Side-chain replacements in a nanobody against a Rhizobium protein

The target is ABC-three component system middle component 1, from Rhizobium.

Target sequence: MLLDELCTRLAAAAKDNGWPVERRDDLTAPSFRGSGDTTNVSLPANARGLQLGLYAVIAVPLRLESAASVEEDLKAAHNQMIIARSYLTNAQVIDAHIIFVAEGKSDDWKQHVDRIQRDEATCRKLVWMPDRQDFDRSFAEFVDCSFLARPWLVAIARDAPLDQNQELVETVLREQGLSEGAAKAWVELAASRIDDPEQLVERLVEAMEMPT

Starting nanobody, numbered sequentially along the chain: QVQLVESGGGSVQAGGSLRLSCAASGSISSFYAMGWFRQAPGKEREGVAALNVPFGSPYYANSVKGRFTVSLDNAKNTVYLQMNSLKPEDTALYYCAAAPEPTFLVLEPPEMDYWGQGTQVTVSA

The predicted pose of the binder on its target:
Amino acid sequence: MLLDELCTRLAAAAKDNGWPVERRDDLTAPSFRGSGDTTNVSLPANARGLQLGLYAVIAVPLRLESAASVEEDLKAAHNQMIIARSYLTNAQVIDAHIIFVAEGKSDDWKQHVDRIQRDEATCRKLVWMPDRQDFDRSFAEFVDCSFLARPWLVAIARDAPLDQNQELVETVLREQGLSEGAAKAWVELAASRIDDPEQLVERLVEAMEMPT
Amino acid sequence: QVQLVESGGGSVQAGGSLRLSCAASGSISSFYAMGWFRQAPGKEREGVAALNVPFGSPYYANSVKGRFTVSLDNAKNTVYLQMNSLKPEDTALYYCAAAPEPTFLVLEPPEMDYWGQGTQVTVSA
């Protein structure tokens, strides 16, 4: 699958930066951390979780064939990231990314890619447009536009005040459909020092059920 | 059970070349990754060069980029490692390895399920 080619190239690029690389299968879980119950939302049929230095990544295919397929795949990827954040530290949430590998190419593909990459809901997003006859060139172009070409930003992000980043996370959660109260409670709980994953999930579920 | 058999190891002077071969008992098209790993005395096994088999995309450790080339021949069921401009630090036991399931850490030893017995490469100064 092109998804596995993307992931192998991401891992190699991160290693070239001298970053530790780890598989993060927890980021593709169908349920919130500590919950036994799967969510009843659309999730990607194929997804991979990676840690690339300080960057937590969910890699997914993107059917770049129509506006409908793009909307469906983007929604599923957003839902997966919302669940995945229950497995991330506060520092990791700030730098979390969705990285798409494009499958197909409609006439208006640039418009879709530009919209996806400017979409700040949930997390930052990047799209790799593979050239099947020259993966190396197409991936190098992708890297140049990504955090992989900017290793110095890792040190800057590490020093950022947490409360400023929490407001960004609240905004992203509200854009995904959480009420203002639920988004604030969710961020406060995710920022908390609760180490018991069952307790954390229980409180996160309570926060999501809050009226407005 | 898949078996992997390496050959082509030996001794060579620094700056020389060797070509390693790895014959697989099963079809290599059934694997997602194949590659070469090495272990020098007193060191842990490390990835050298590997392929994602479906697309033939090669991956190299930084220490061997530009000097080593990994390739595969589906008709002969064989993976090759061409080693040029050899250095004394390339001296190691070289292993062929394969992963039947999808993996993206193709240069990481724990990602590989099948291992050959190894072939010795010795590079003298």

All structures and binding outcomes here are computed predictions, not measurements.

Problem. In the starting binder, F55 of CDR2 rests against target residues M1, L2, E5 and F135. What does the larger ring of F55W do?

Solution. The variant ranks far worse, with no reliable binding pose. Tryptophan may be too bulky for this site. The starting design remains the current lead.

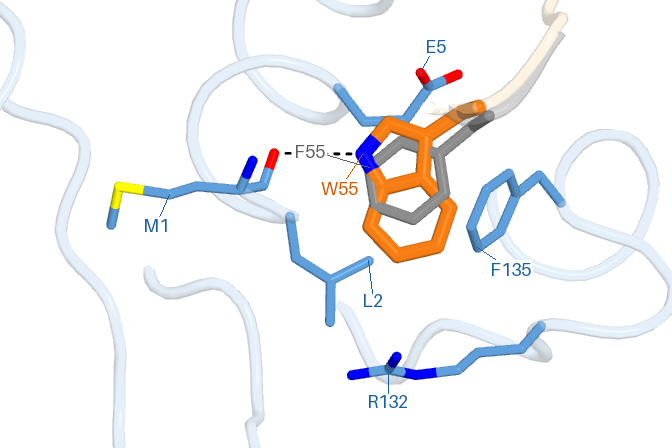
F55W beside target M1, L2, E5, R132 and F135, with the old side chain gray, the new one orange and target residues blue. These views use one predicted model apiece and draw its polar contacts as dashes; a bond that most other predictions lack is treated as absent in the text.

Problem. Now take F55V at that same patch, together with E111Y in CDR3, where the glutamate forms a salt bridge with target R23. How does the pair fare?

Solution. It is predicted to impair binding severely and is dropped. No dependable complex emerges, and either the lost ring or the lost charge could be responsible.

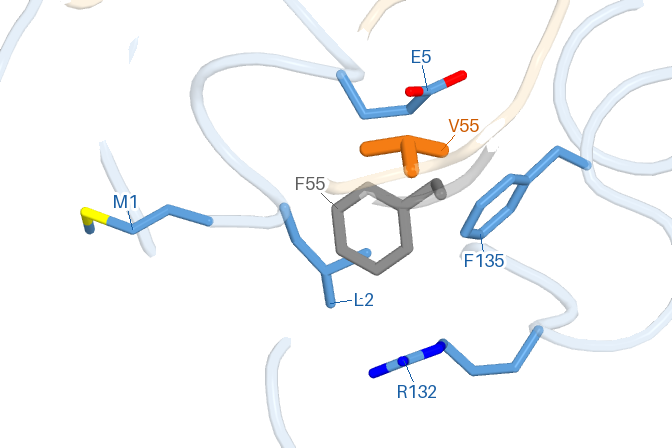
F55V, overlaid on the earlier pose, near target M1, L2, E5, R132 and F135.

Problem. The binder's S57, in CDR2, hydrogen-bonds to target E5 and R9. What follows from S57L?

Solution. Predicted affinity falls sharply and the placement becomes uncertain, so serine stays. Leucine probably puts nonpolar bulk where charged neighbors need a hydrogen-bonding partner.

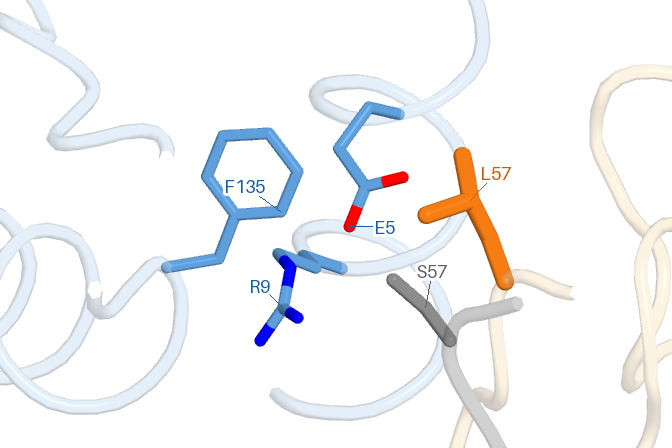
S57L with target E5, R9 and F135.

Problem. S57K puts a positive charge in place of that serine, beside target E5 and R9. How does it compare with the current lead?

Solution. It also ranks far worse, without a settled pose, and is discarded. Lysine may repel R9, but both replacements are larger than serine, suggesting that space matters too.

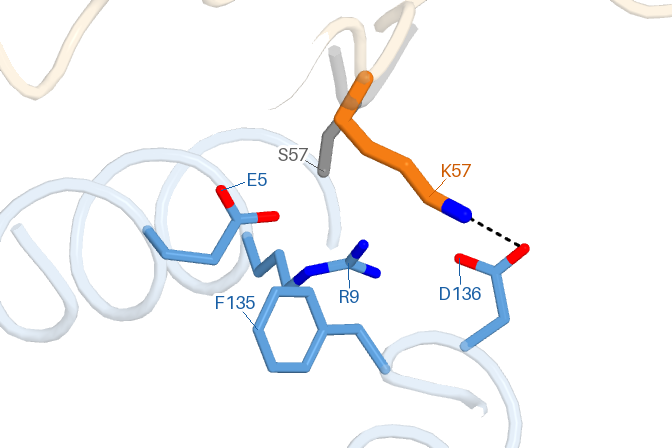
S57K with target E5, R9, F135 and D136.

Problem. In CDR3, F104 touches target C7, T8, R23 and L50, while E108 lies against target K15 in a salt bridge. What happens with F104L and E108D together?

Solution. The pair is predicted to improve binding and becomes the current lead. L104 trades T8 for target A11, and D108 keeps the salt bridge. Elsewhere, binder L105 gains contact with A11, and binder Y59 loses its hydrogen bond to target E5. Smaller side chains may seat the loop more closely, though neither replacement can be credited alone.

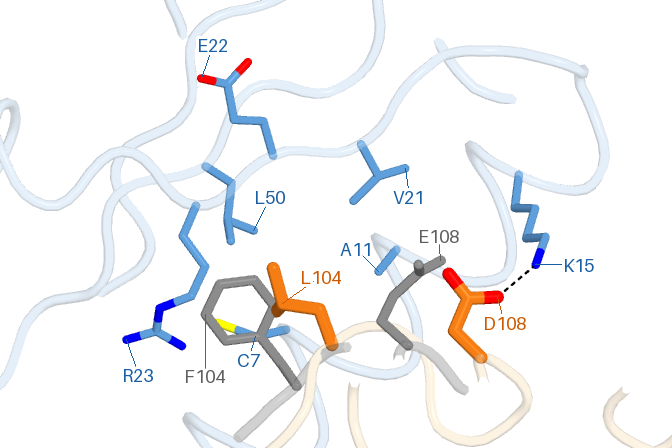
F104L and E108D with target C7, A11, K15, V21, E22, R23 and L50.

Problem. The binder's new D108 pairs with target K15. What is the effect of D108Q, which is polar but neutral?

Solution. The variant is predicted to bind far more weakly and cannot be placed reliably. Aspartate is retained, its attraction to the lysine apparently being important.

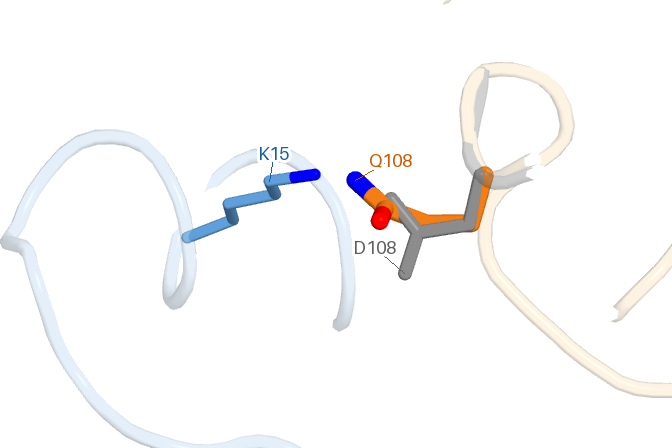
D108Q, overlaid on the earlier pose, near target K15.

Problem. Y59 in CDR2 lies against T8 and A12 on a target helix. How does Y59L rank?

Solution. It ranks far worse, with no convincing pose, so tyrosine stays. A branched side chain may not cover this helical surface as a flat ring does.

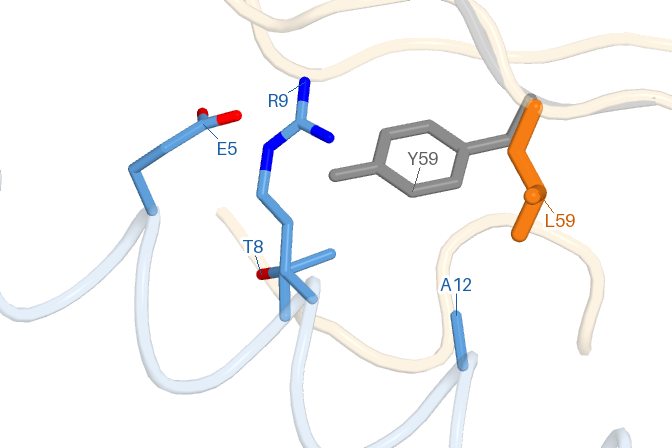
Y59L, overlaid on the earlier pose, near target E5, T8, R9 and A12.

Problem. L105 in CDR3 contacts target A11, K15 and V21, and binder D108 pairs with K15. What comes of combining L105F and D108M?

Solution. Predicted affinity falls steeply, the pose is uncertain, and neither is kept. Given D108Q, losing the charge could be enough, so the effect of phenylalanine remains unknown.

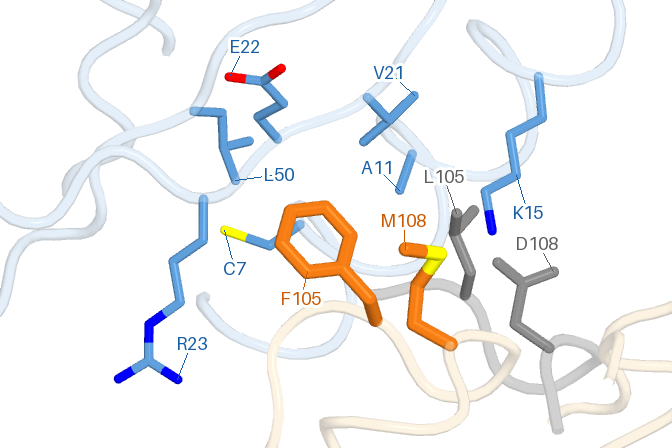
L105F and D108M with target C7, A11, K15, V21, E22, R23 and L50.

Problem. Binder L104 sits among target C7, A11, R23 and L50. What if L104N is joined by D108Y, at the salt bridge to target K15?

Solution. This round ranks far worse, yields no trustworthy complex, and is set aside. It removes both a hydrophobic side chain and a charge, and either loss might be costly.

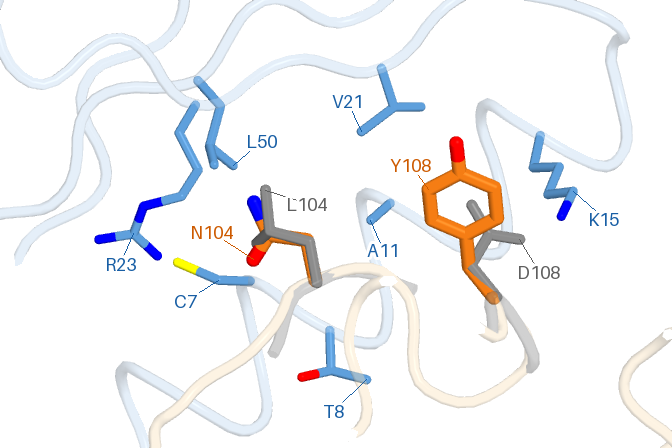
L104N and D108Y, overlaid on the earlier pose, near target C7, T8, A11, K15, V21, R23 and L50.

Problem. L105I moves the branch point of the side chain touching target A11, K15 and V21. Does that matter?

Solution. It is predicted to impair binding, so leucine stays. I105 still reaches K15 and V21 but loses A11, and binder D108 loses its salt bridge. Branching near the backbone may shift the loop.

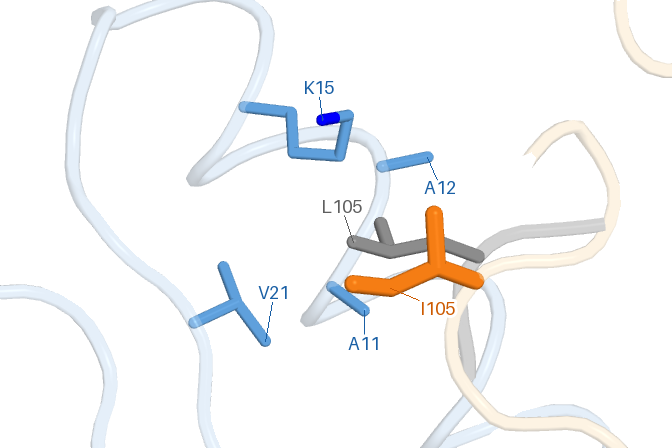
L105I with target A11, A12, K15 and V21.

Problem. N52 in CDR2 hydrogen-bonds to target E5. What does N52K do beside this acidic residue?

Solution. Predicted affinity falls greatly and no clear pose emerges, so asparagine is kept. Despite its complementary charge, lysine is probably too long for the space.

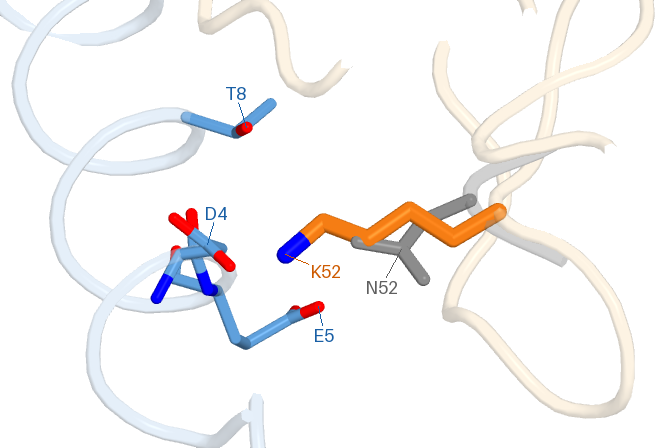
N52K, overlaid on the earlier pose, near target D4, E5 and T8.

Problem. T103 in CDR3 hydrogen-bonds through its backbone to target T8. How does the design respond to T103D?

Solution. It ranks far worse, with its placement in doubt, and threonine stays. A backbone contact does not by itself explain this; the side chain may help shape the loop.

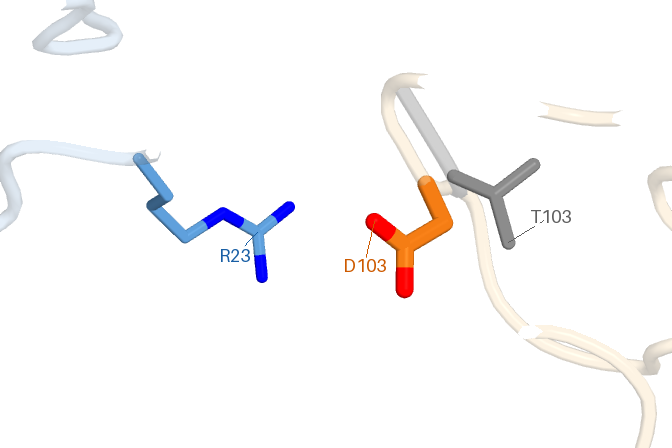
T103D with target R23.

Problem. Y32 in CDR1 leans on target D4 and hydrogen-bonds to that residue's backbone and to target T8. What is the result of Y32Q?

Solution. The variant is predicted to bind more tightly and becomes the current lead. Yet Q32 makes no consistent contact with the target, so the contacts leave this gain unexplained.

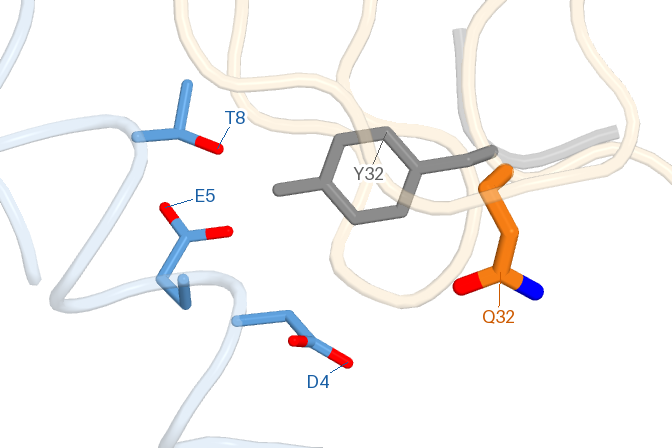
Y32Q with target D4, E5 and T8.

Problem. Return to binder Y59, against target T8 and A12. What happens when Y59F removes its hydroxyl?

Solution. Predicted affinity rises, and the replacement joins the current lead. F59 touches T8, A12 and also target R9. Taken with Y59L, this suggests that the ring does the work, while the hydroxyl, no longer bonded to target E5, is dispensable.

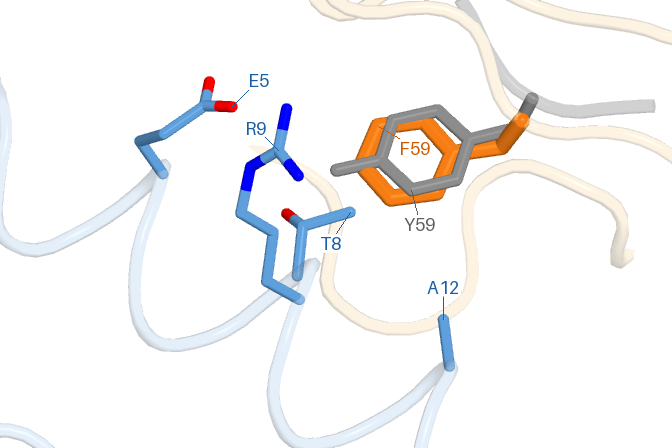
Y59F with target E5, T8, R9 and A12.

Problem. Binder L104 now contacts target C7, A11, V21, R23 and L50, and binder L105 meets target A11, K15 and V21. How do L104I and L105V fare together?

Solution. They rank worse, and both leucines stay. I104 keeps only R23 and L50, V105 loses A11, and the salt bridge from binder D108 disappears. This echoes L105I, suggesting that beta-branching fits poorly, although the two effects cannot be separated.

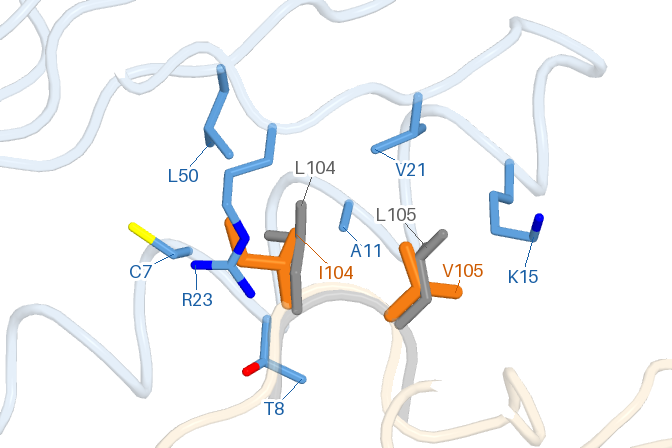
L104I and L105V with target C7, T8, A11, K15, V21, R23 and L50.

Problem. L105Y brings a ring to where leucine meets target A11, K15 and V21. Which way does the prediction move?

Solution. The variant is predicted to bind more weakly and is not kept. Y105 gains target T8 and A12 but leaves V21, and binder N62 gains a hydrogen bond to target D16. Meanwhile, the binder loses F59's contact with A12, T103's backbone bond to T8 and D108's salt bridge. The ring seems to displace its neighbors.

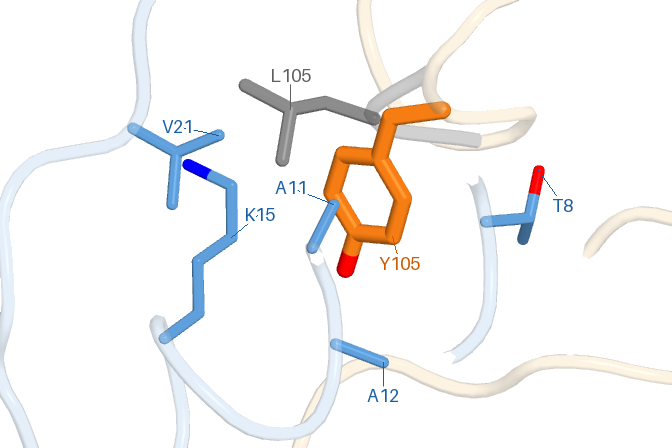
L105Y with target T8, A11, A12, K15 and V21.

Problem. What about L105Q, which offers target A11, K15 and V21 a polar side chain close to leucine's size?

Solution. It ranks far worse, lacking a credible pose, and the current lead stands. An amide is probably ill suited to the nonpolar surfaces of alanine and valine.

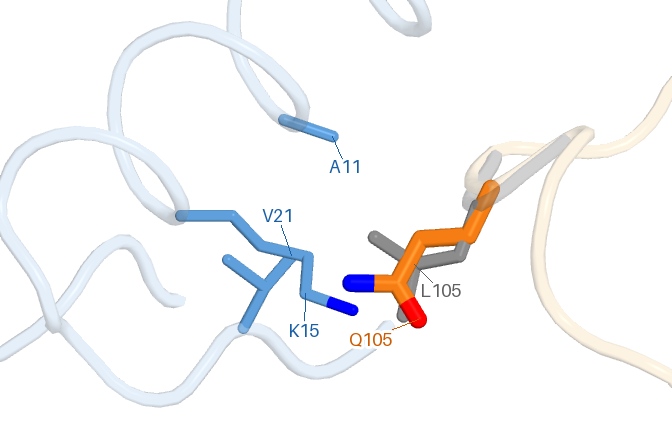
L105Q, overlaid on the earlier pose, near target A11, K15 and V21.

The best design overall carries Y32Q, Y59F, F104L and E108D. It ranks far better than the start, and its interface is predicted with confidence.

Final sequence: QVQLVESGGGSVQAGGSLRLSCAASGSISSFQAMGWFRQAPGKEREGVAALNVPFGSPFYANSVKGRFTVSLDNAKNTVYLQMNSLKPEDTALYYCAAAPEPTLLVLDPPEMDYWGQGTQVTVSA

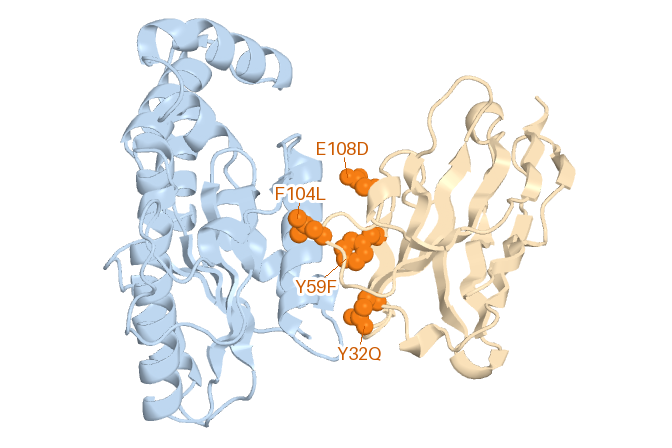
The final complex, with the target pale blue, the binder pale orange and side chains that differ from the start as orange spheres.

The predictions favor a binder that holds the target helix around T8 with CDR2 and CDR3. In CDR2, they favor small polar residues, N52 and S57, hydrogen-bonding to target E5 and its neighbors. They also favor phenylalanine at 55, against target M1, L2, E5 and F135, and at 59, along target T8, R9 and A12.

In CDR3, the preferred arrangement has leucines at 104 and 105 covering the patch around target A11 and V21, with aspartate at 108 paired to target K15. Binder T103 is worth keeping, while binder P102 and V106 touch the helix but are untested. In CDR1, glutamine at 32 is preferred to tyrosine despite making no steady contact.

The predictions argue against long side chains at binder positions 52 and 57, tryptophan at 55, leucine at 59, aspartate at 103 and a neutral residue at 108. At 105 they disfavor beta-branching, tyrosine and glutamine, and even the modest step to isoleucine costs the nearby salt bridge in the model.